Target, the PqqA binding protein of Pseudomonas entomophila: MSFDRQQVPAWRPGYRFQYEPAQKGHVLLYPEGMIKLNDSAGLIGGLIDGQRSVAAIIDELQQQFPGVPEVADDIEQFMEVARAEHWITLA

Starting design, an 81-residue minibinder: SSKKEEAEKLWERIQEKAKEQAKELLKQGESIDDILHLLNKYLDNMAEYIEEILEGEEEIDMDVDKVLKEIEEILKELLAQ

Predicted starting complex, target first:
């Protein structure tokens, strides 16, 4: 067991996730600057609400992208990177 | 230090980061107009966050338009070089 999918991600205070038309993608705004998110990170980040677990996010994206086998692994990798970079908490 | 003093330091860092980001975006080929629109949103969002920290107990001077004018001047000077 390498990842606990019952954890609930939430953006840390001061982080603002939003779509930017001029950047044609999602960005994270925070006191140390801004980060352009790639398309998969934008999809995952859009489901972070402090209420739904990683398991629920996986289920939702697997329904949207049936037949894409790496969805669960991609989501877990995003959560680990986001935690290490201090973008989110995992409770 | 006080909540007000911490908010003022944070606003100063936010301004510094906005200027750094503006220069980087210009190097990547973004137009000045697009940079200023993005940084306007950035500064507005960060000012709103600082107001949340202060919870209406104190106010600090956060003049977003002044910062954007400073950024515009920096970018125009870099293009003129």
């Amino acid at each position: 067991m390498s990842f606990d999918r019952q954890q609930v991600p939430a953006w840390r205070p001061g982080y603002r996730f939003q779509y930017e038309p001029a950047q044609k993608g999602h960005v994270l705004l925070y006191p140390e600057g801004m980060i352009k998110l790639n398309d998969s990170a934008g999809l995952i980040g859009g489901l972070i609400d402090g209420q739904r677990s990683v398991a629920a996010i996986i289920d939702e994206l697997q329904q949207q992208f049936p037949g894409v086998p790496e969805v669960a692994d991609d989501i877990e990798q995003f959560m680990e990177v986001a935690r290490a970079e201090h973008w989110i908490t995992l409770a | 230090s006080s909540k007000k003093e911490e908010a003022e330091k944070l606003w100063e860092r936010i301004q510094e980061k906005a200027k750094e980001q503006a220069k980087e975006l210009l190097k990547q080929g973004e137009s000045i107009d697009d940079i200023l629109h993005l940084l306007n949103k950035y500064l507005d969002n960060m000012a709103e966050y600082i107001e949340e920290i202060l919870e209406g107990e104190e106010e600090i001077d956060m003049d977003v338009d002044k910062v954007l004018k400073e950024i515009e001047e920096i970018l125009k000077e870099l293009l003129a070089q």

The site on the target comprises strand residues Arg16, Gln18, Glu20, Leu29, Met34 and Lys36, helical residues Ala22 and Gln23, and two loops, Pro13 to Tyr15 and Tyr30 to Gly33. The binder faces it with helices 1 and 2. All structures and binding outcomes here are computed; none is measured experimentally. Each mutant is built on and compared with the baseline, the best design so far.

## Mutant 1: A7G/I14V/N45V/D65E

Binder Asn45, in helix 2, hydrogen-bonds to target Arg16 and rests against Leu29. Binder Ile14 touches target Pro31, while Ala7 and Asp65 make no steady contact. This mutant should bind less avidly than the baseline and is dropped. Both valines keep their predecessors' packing, but the hydrogen bond disappears, as does the salt bridge from binder Glu48 to Arg16. Losing these polar partners for the arginine may contribute.

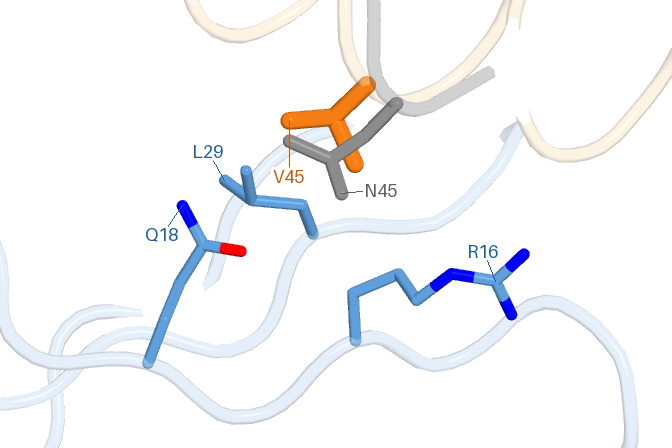
N45V, with the old side chain gray, the new one orange, and target Arg16, Gln18 and Leu29 blue. In every panel, a dashed line is a polar contact in that particular model; the text follows the consensus of the predictions, so the two can differ.

## Mutant 2: Q21L/M46Q

Binder Gln21, in helix 1, touches target Met34, and Met46, in helix 2, lies against target Leu29, Tyr30 and Pro31. The predicted effect on binding is strongly detrimental, and the baseline stands. No reliable complex emerges, perhaps because a polar amide suits this hydrophobic patch less well than methionine.

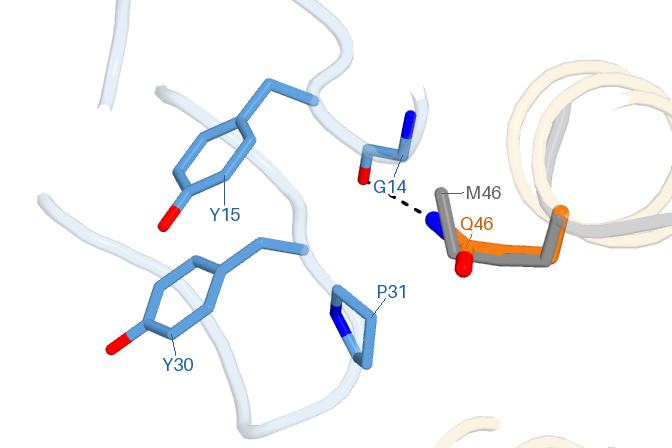
M46Q, with the old binder superposed on the new pose, and target Gly14, Tyr15, Tyr30 and Pro31.

## Mutant 3: D33E/N45F

Binder Asp33 has no steady contact, whereas Asn45 engages target Arg16 and Leu29. When introduced together, these swaps are predicted to impair binding, and they are not kept. Phe45 lies across target Gly14, Tyr15 and Arg16, but binder Ile14 loses target Pro31, and binder Gln21 and Tyr42 lose target Met34. Those losses may outweigh the ring's new packing.

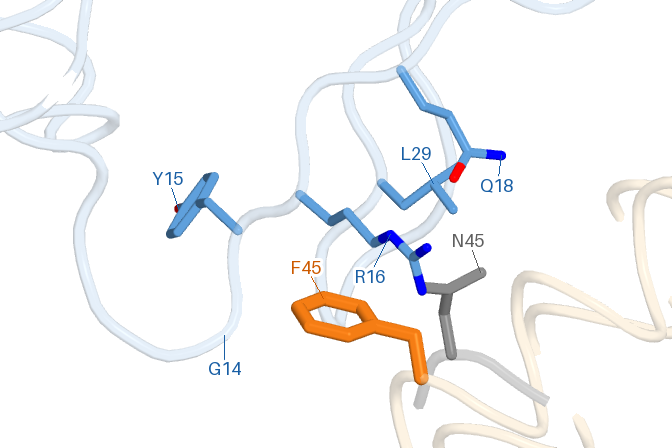
N45F with target Gly14, Tyr15, Arg16 and Leu29.

## Mutant 4: R13Y/L38K/L39E/Y49T

Binder Arg13 forms a salt bridge with target Glu32. Leu38 contacts target Glu20, Gln23 and Met34, Leu39 grazes Met34, and Tyr49 covers target Pro13, Gly14 and Pro31. Following these swaps, the binder is expected to bind far less tightly, so the baseline stays. Its placement becomes uncertain; replacing two leucines with charged residues and removing a ring plausibly disrupts packing along helix 2.

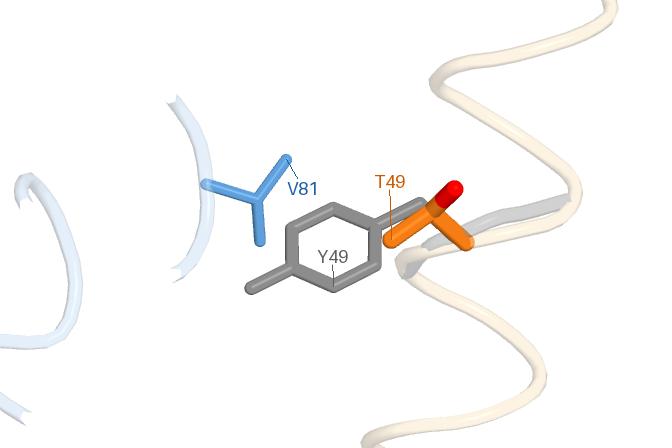
Y49T, with the old binder superposed on the new pose, and target Val81.

## Mutant 5: N45F/A47V/E51D/M62L

Of these binder residues, only Asn45 steadily touches the target, at Arg16 and Leu29. The mutant is predicted to bind far less avidly and is discarded. No dependable contacts are available to explain this, though valine and aspartate both favor helices less than the residues they replace.

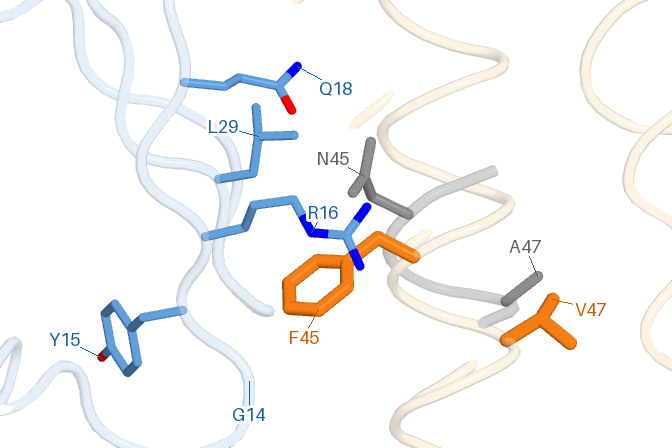
N45F/A47V with target Gly14, Tyr15, Arg16 and Leu29.

## Mutant 6: K17R/N45D

Binder Lys17 leans on target Glu32, and Asn45 hydrogen-bonds to target Arg16. The computed effect is severely detrimental, leaving the baseline unchanged. Aspartate could in principle pair with Arg16, but no convincing binding mode appears. The cost of burying a charge near target Leu29 is one possible cause.

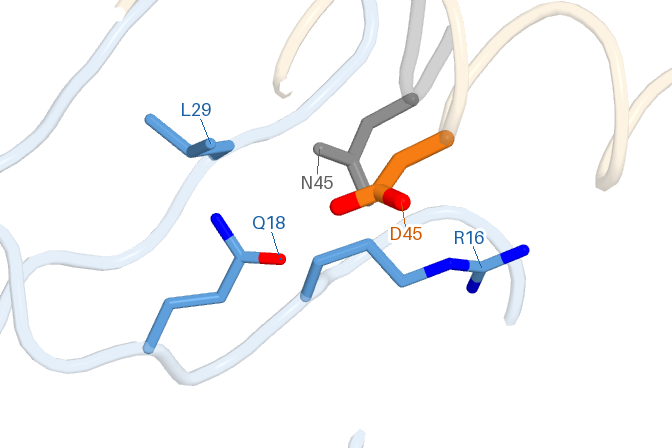
N45D with target Arg16, Gln18 and Leu29.

## Mutant 7: Q21M/N45F

Binder Gln21 contacts target Met34, and Asn45 contacts target Arg16 and Leu29. Introducing this pair improves predicted binding, and the mutant becomes the baseline. Met21 settles against target Gly33, Phe45 spans target Gly14, Tyr15 and Arg16, and binder Glu30 gains a hydrogen bond to target Gln23. Broader packing may offset the lost contacts, including the Glu48 salt bridge. However, Phe45 and Glu30 make the same contacts in mutant 3, so the gain seems to depend on having Met21, retaining Asp33, or both.

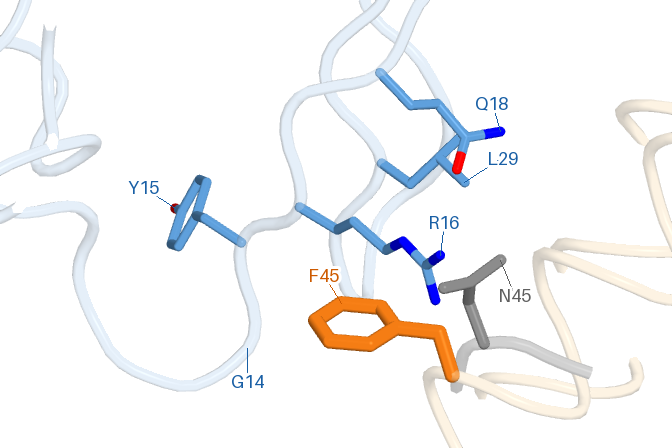
N45F with target Gly14, Tyr15, Arg16 and Leu29.

## Mutant 8: E30V/Y42R/F45Y/Y49M

Binder Tyr42 sits against target Leu29, Tyr30 and Gly33 and hydrogen-bonds to the backbone of Tyr30 and Pro31. Binder Glu30 bonds to target Gln23, while Phe45 and Tyr49 cover the target's Gly14 loop. After these swaps, modelled binding is far less tight, and the baseline holds. The complex is poorly defined, possibly because arginine cannot reproduce the fit of Tyr42.

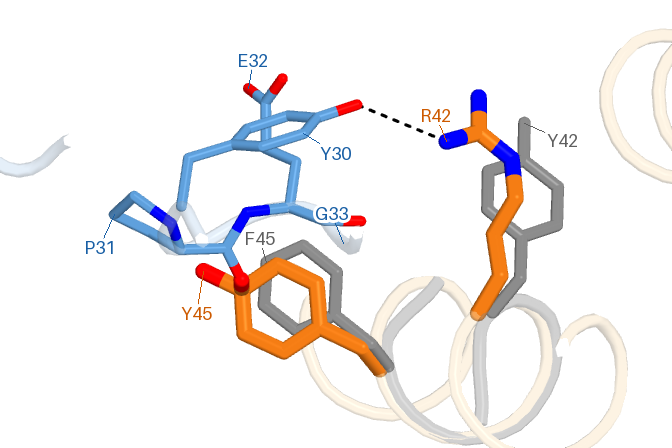
F45Y/Y42R, with the old binder superposed on the new pose, and target Tyr30 to Gly33.

## Mutant 9: M21Q/F45W

Binder Met21 touches target Gly33, and Phe45 covers target Gly14 to Arg16. This mutant is expected to bind much less avidly and is set aside. Its docking is unreliable. Tryptophan may be too bulky here, but its effect cannot be separated from the return to Gln21.

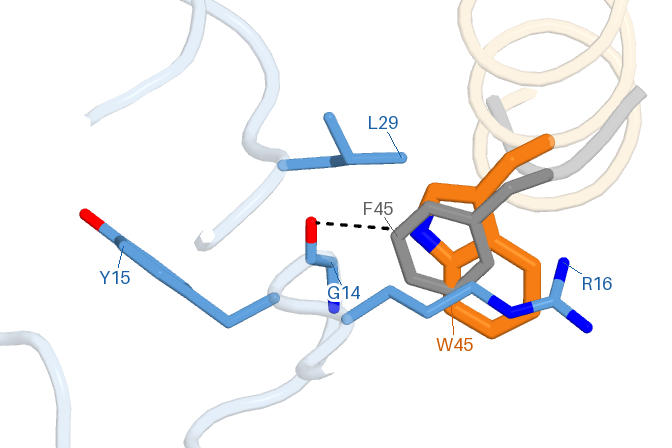
F45W with target Gly14, Tyr15, Arg16 and Leu29.

## Mutant 10: I14V/K17R/A18G/F45D

In binder helix 1, Ile14 brushes target Pro31, Lys17 touches target Glu32 and Gly33, and Ala18 has no steady partner. Phe45 covers target Gly14 to Arg16. The predicted effect is highly unfavorable, and the swaps are dropped. As in mutant 6, which shares Arg17 and Asp45, no trustworthy complex forms, casting suspicion on either or both.

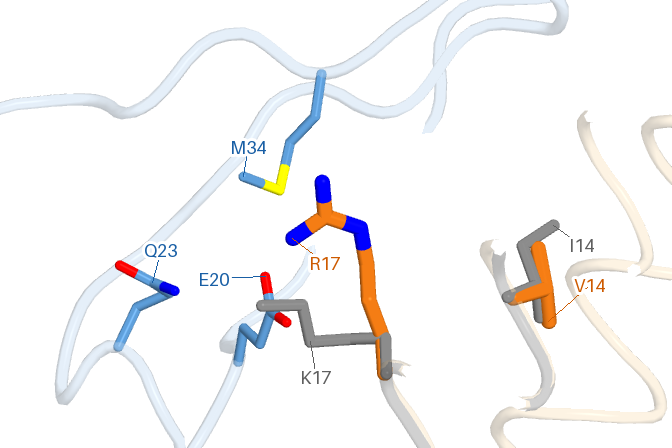
K17R/I14V, with the old binder superposed on the new pose, and target Glu20, Gln23 and Met34.

## Mutant 11: K17H/E58G/D65E/V67T

Binder Lys17 touches target Glu32 and Gly33; the others, in a loop and helix 3, make no steady contact. Once introduced, these swaps slightly improve predicted binding and join the baseline. His17 keeps only the Glu32 contact, so the interface does not explain the small gain.

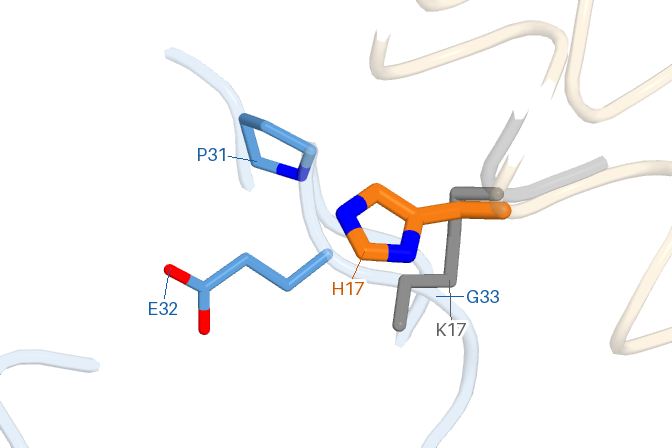
K17H with target Pro31, Glu32 and Gly33.

## Mutant 12: E16K/Q28E/E30N/N40K

Binder Glu30, in the loop after helix 1, hydrogen-bonds to target Gln23; the other residues lack steady contacts. Following these swaps, the binder is predicted to bind more tightly and becomes the baseline. Asn30 preserves the hydrogen bond, and binder Glu28 forms a salt bridge with target Lys36. This new charge pair is the likeliest contributor, although it is not tested alone.

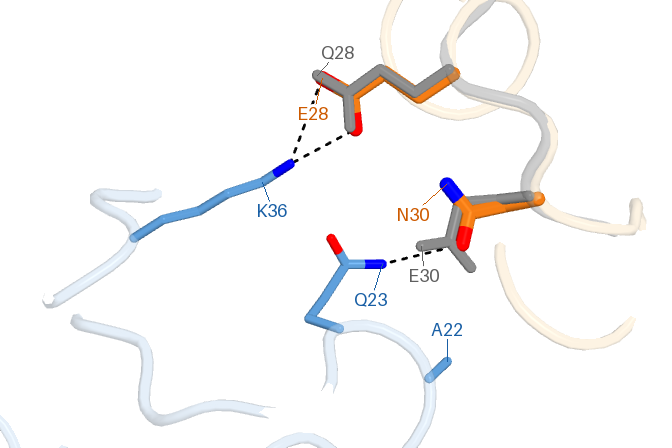
E30N/Q28E with target Ala22, Gln23 and Lys36.

## Mutant 13: L25M/F45V

Binder Leu25 skims target Gln23 and Met34, and Phe45 covers target Gly14 to Arg16. The mutant is expected to bind far less avidly and is not retained. Val45 reaches only Arg16, and contacts with target Ala22 and Lys36 vanish along with the hydrogen bond to Gln23. Valine may be too small to seat the binder as the ring does.

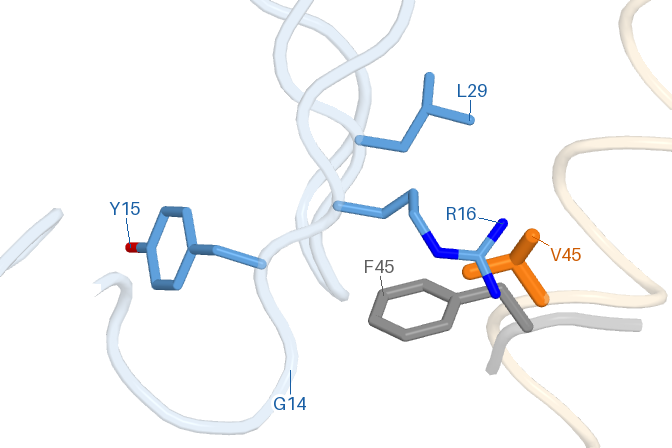
F45V with target Gly14, Tyr15, Arg16 and Leu29.

## Mutant 14: K9E/H17K/F45I/M46Q

Binder Lys9 has no steady contact. His17 touches target Glu32, Phe45 target Gly14 to Arg16, and Met46 target Tyr30 and Pro31. The modelled effect is strongly detrimental, and the baseline remains. Ile45 contacts target Arg16 and Leu29, and Gln46 adds a hydrogen bond to the target's Gly14 backbone, but binder Tyr42 loses its bonds to the Tyr30 and Gly33 backbone. The new bond probably cannot compensate for these and the missing ring.

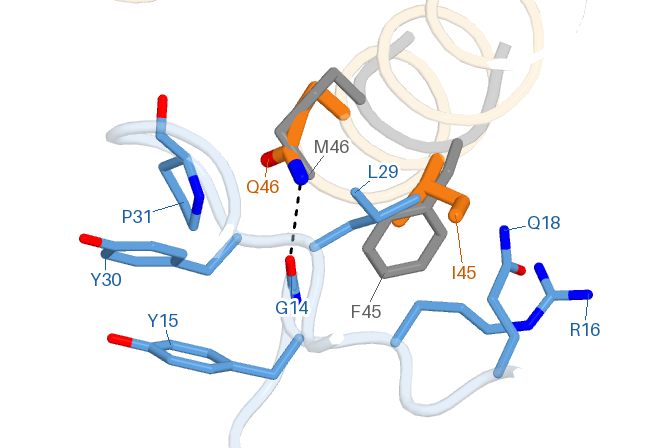
F45I/M46Q with target Gly14, Arg16, Leu29, Tyr30 and Pro31.

## Final design

Mutant 12 is the best overall, with a confidently modelled interface and far better predicted binding than the start: SSKKEEAEKLWERIQKHAKEMAKELLKEGNSIDDILHLLKKYLDFMAEYIEEILEGEGEIDMDVEKTLKEIEEILKELLAQ

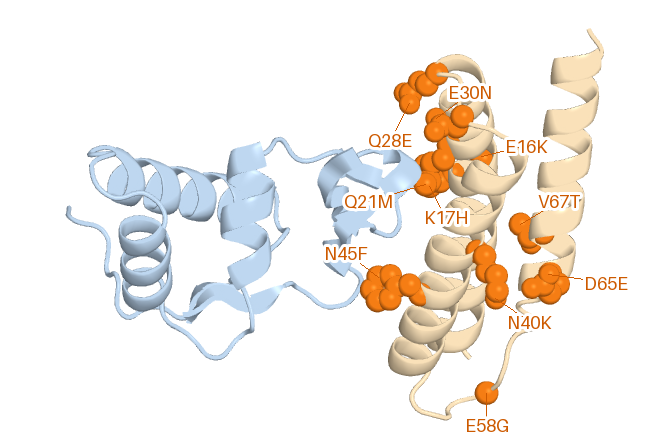
The final complex, with the target pale blue, the binder pale orange and side chains that differ from the start as orange spheres.

The predictions favor an aromatic and hydrophobic face on binder helix 2. Tyr42 bonds to the backbone of the target's Tyr30 loop, Phe45 covers target Gly14 to Arg16, Met46 and Tyr49 meet target Pro31, and Leu38 meets target Met34. Helix 1 adds packing against the Tyr30 loop through Ile14, His17 and Met21. Around this core, complementary polar residues appear useful: binder Glu28 for target Lys36, Lys41 for target Glu20, and Asn30 for target Gln23.

At binder position 45, phenylalanine fares best, but only in designs that also carry Met21. Mutants with valine, isoleucine, aspartate, tyrosine or tryptophan there are all predicted to bind more weakly, as are those with glutamine at 46, arginine at 17, or charges at 38, 39 and 42. These are the swaps to avoid, with the caveat that each is tested only in combination.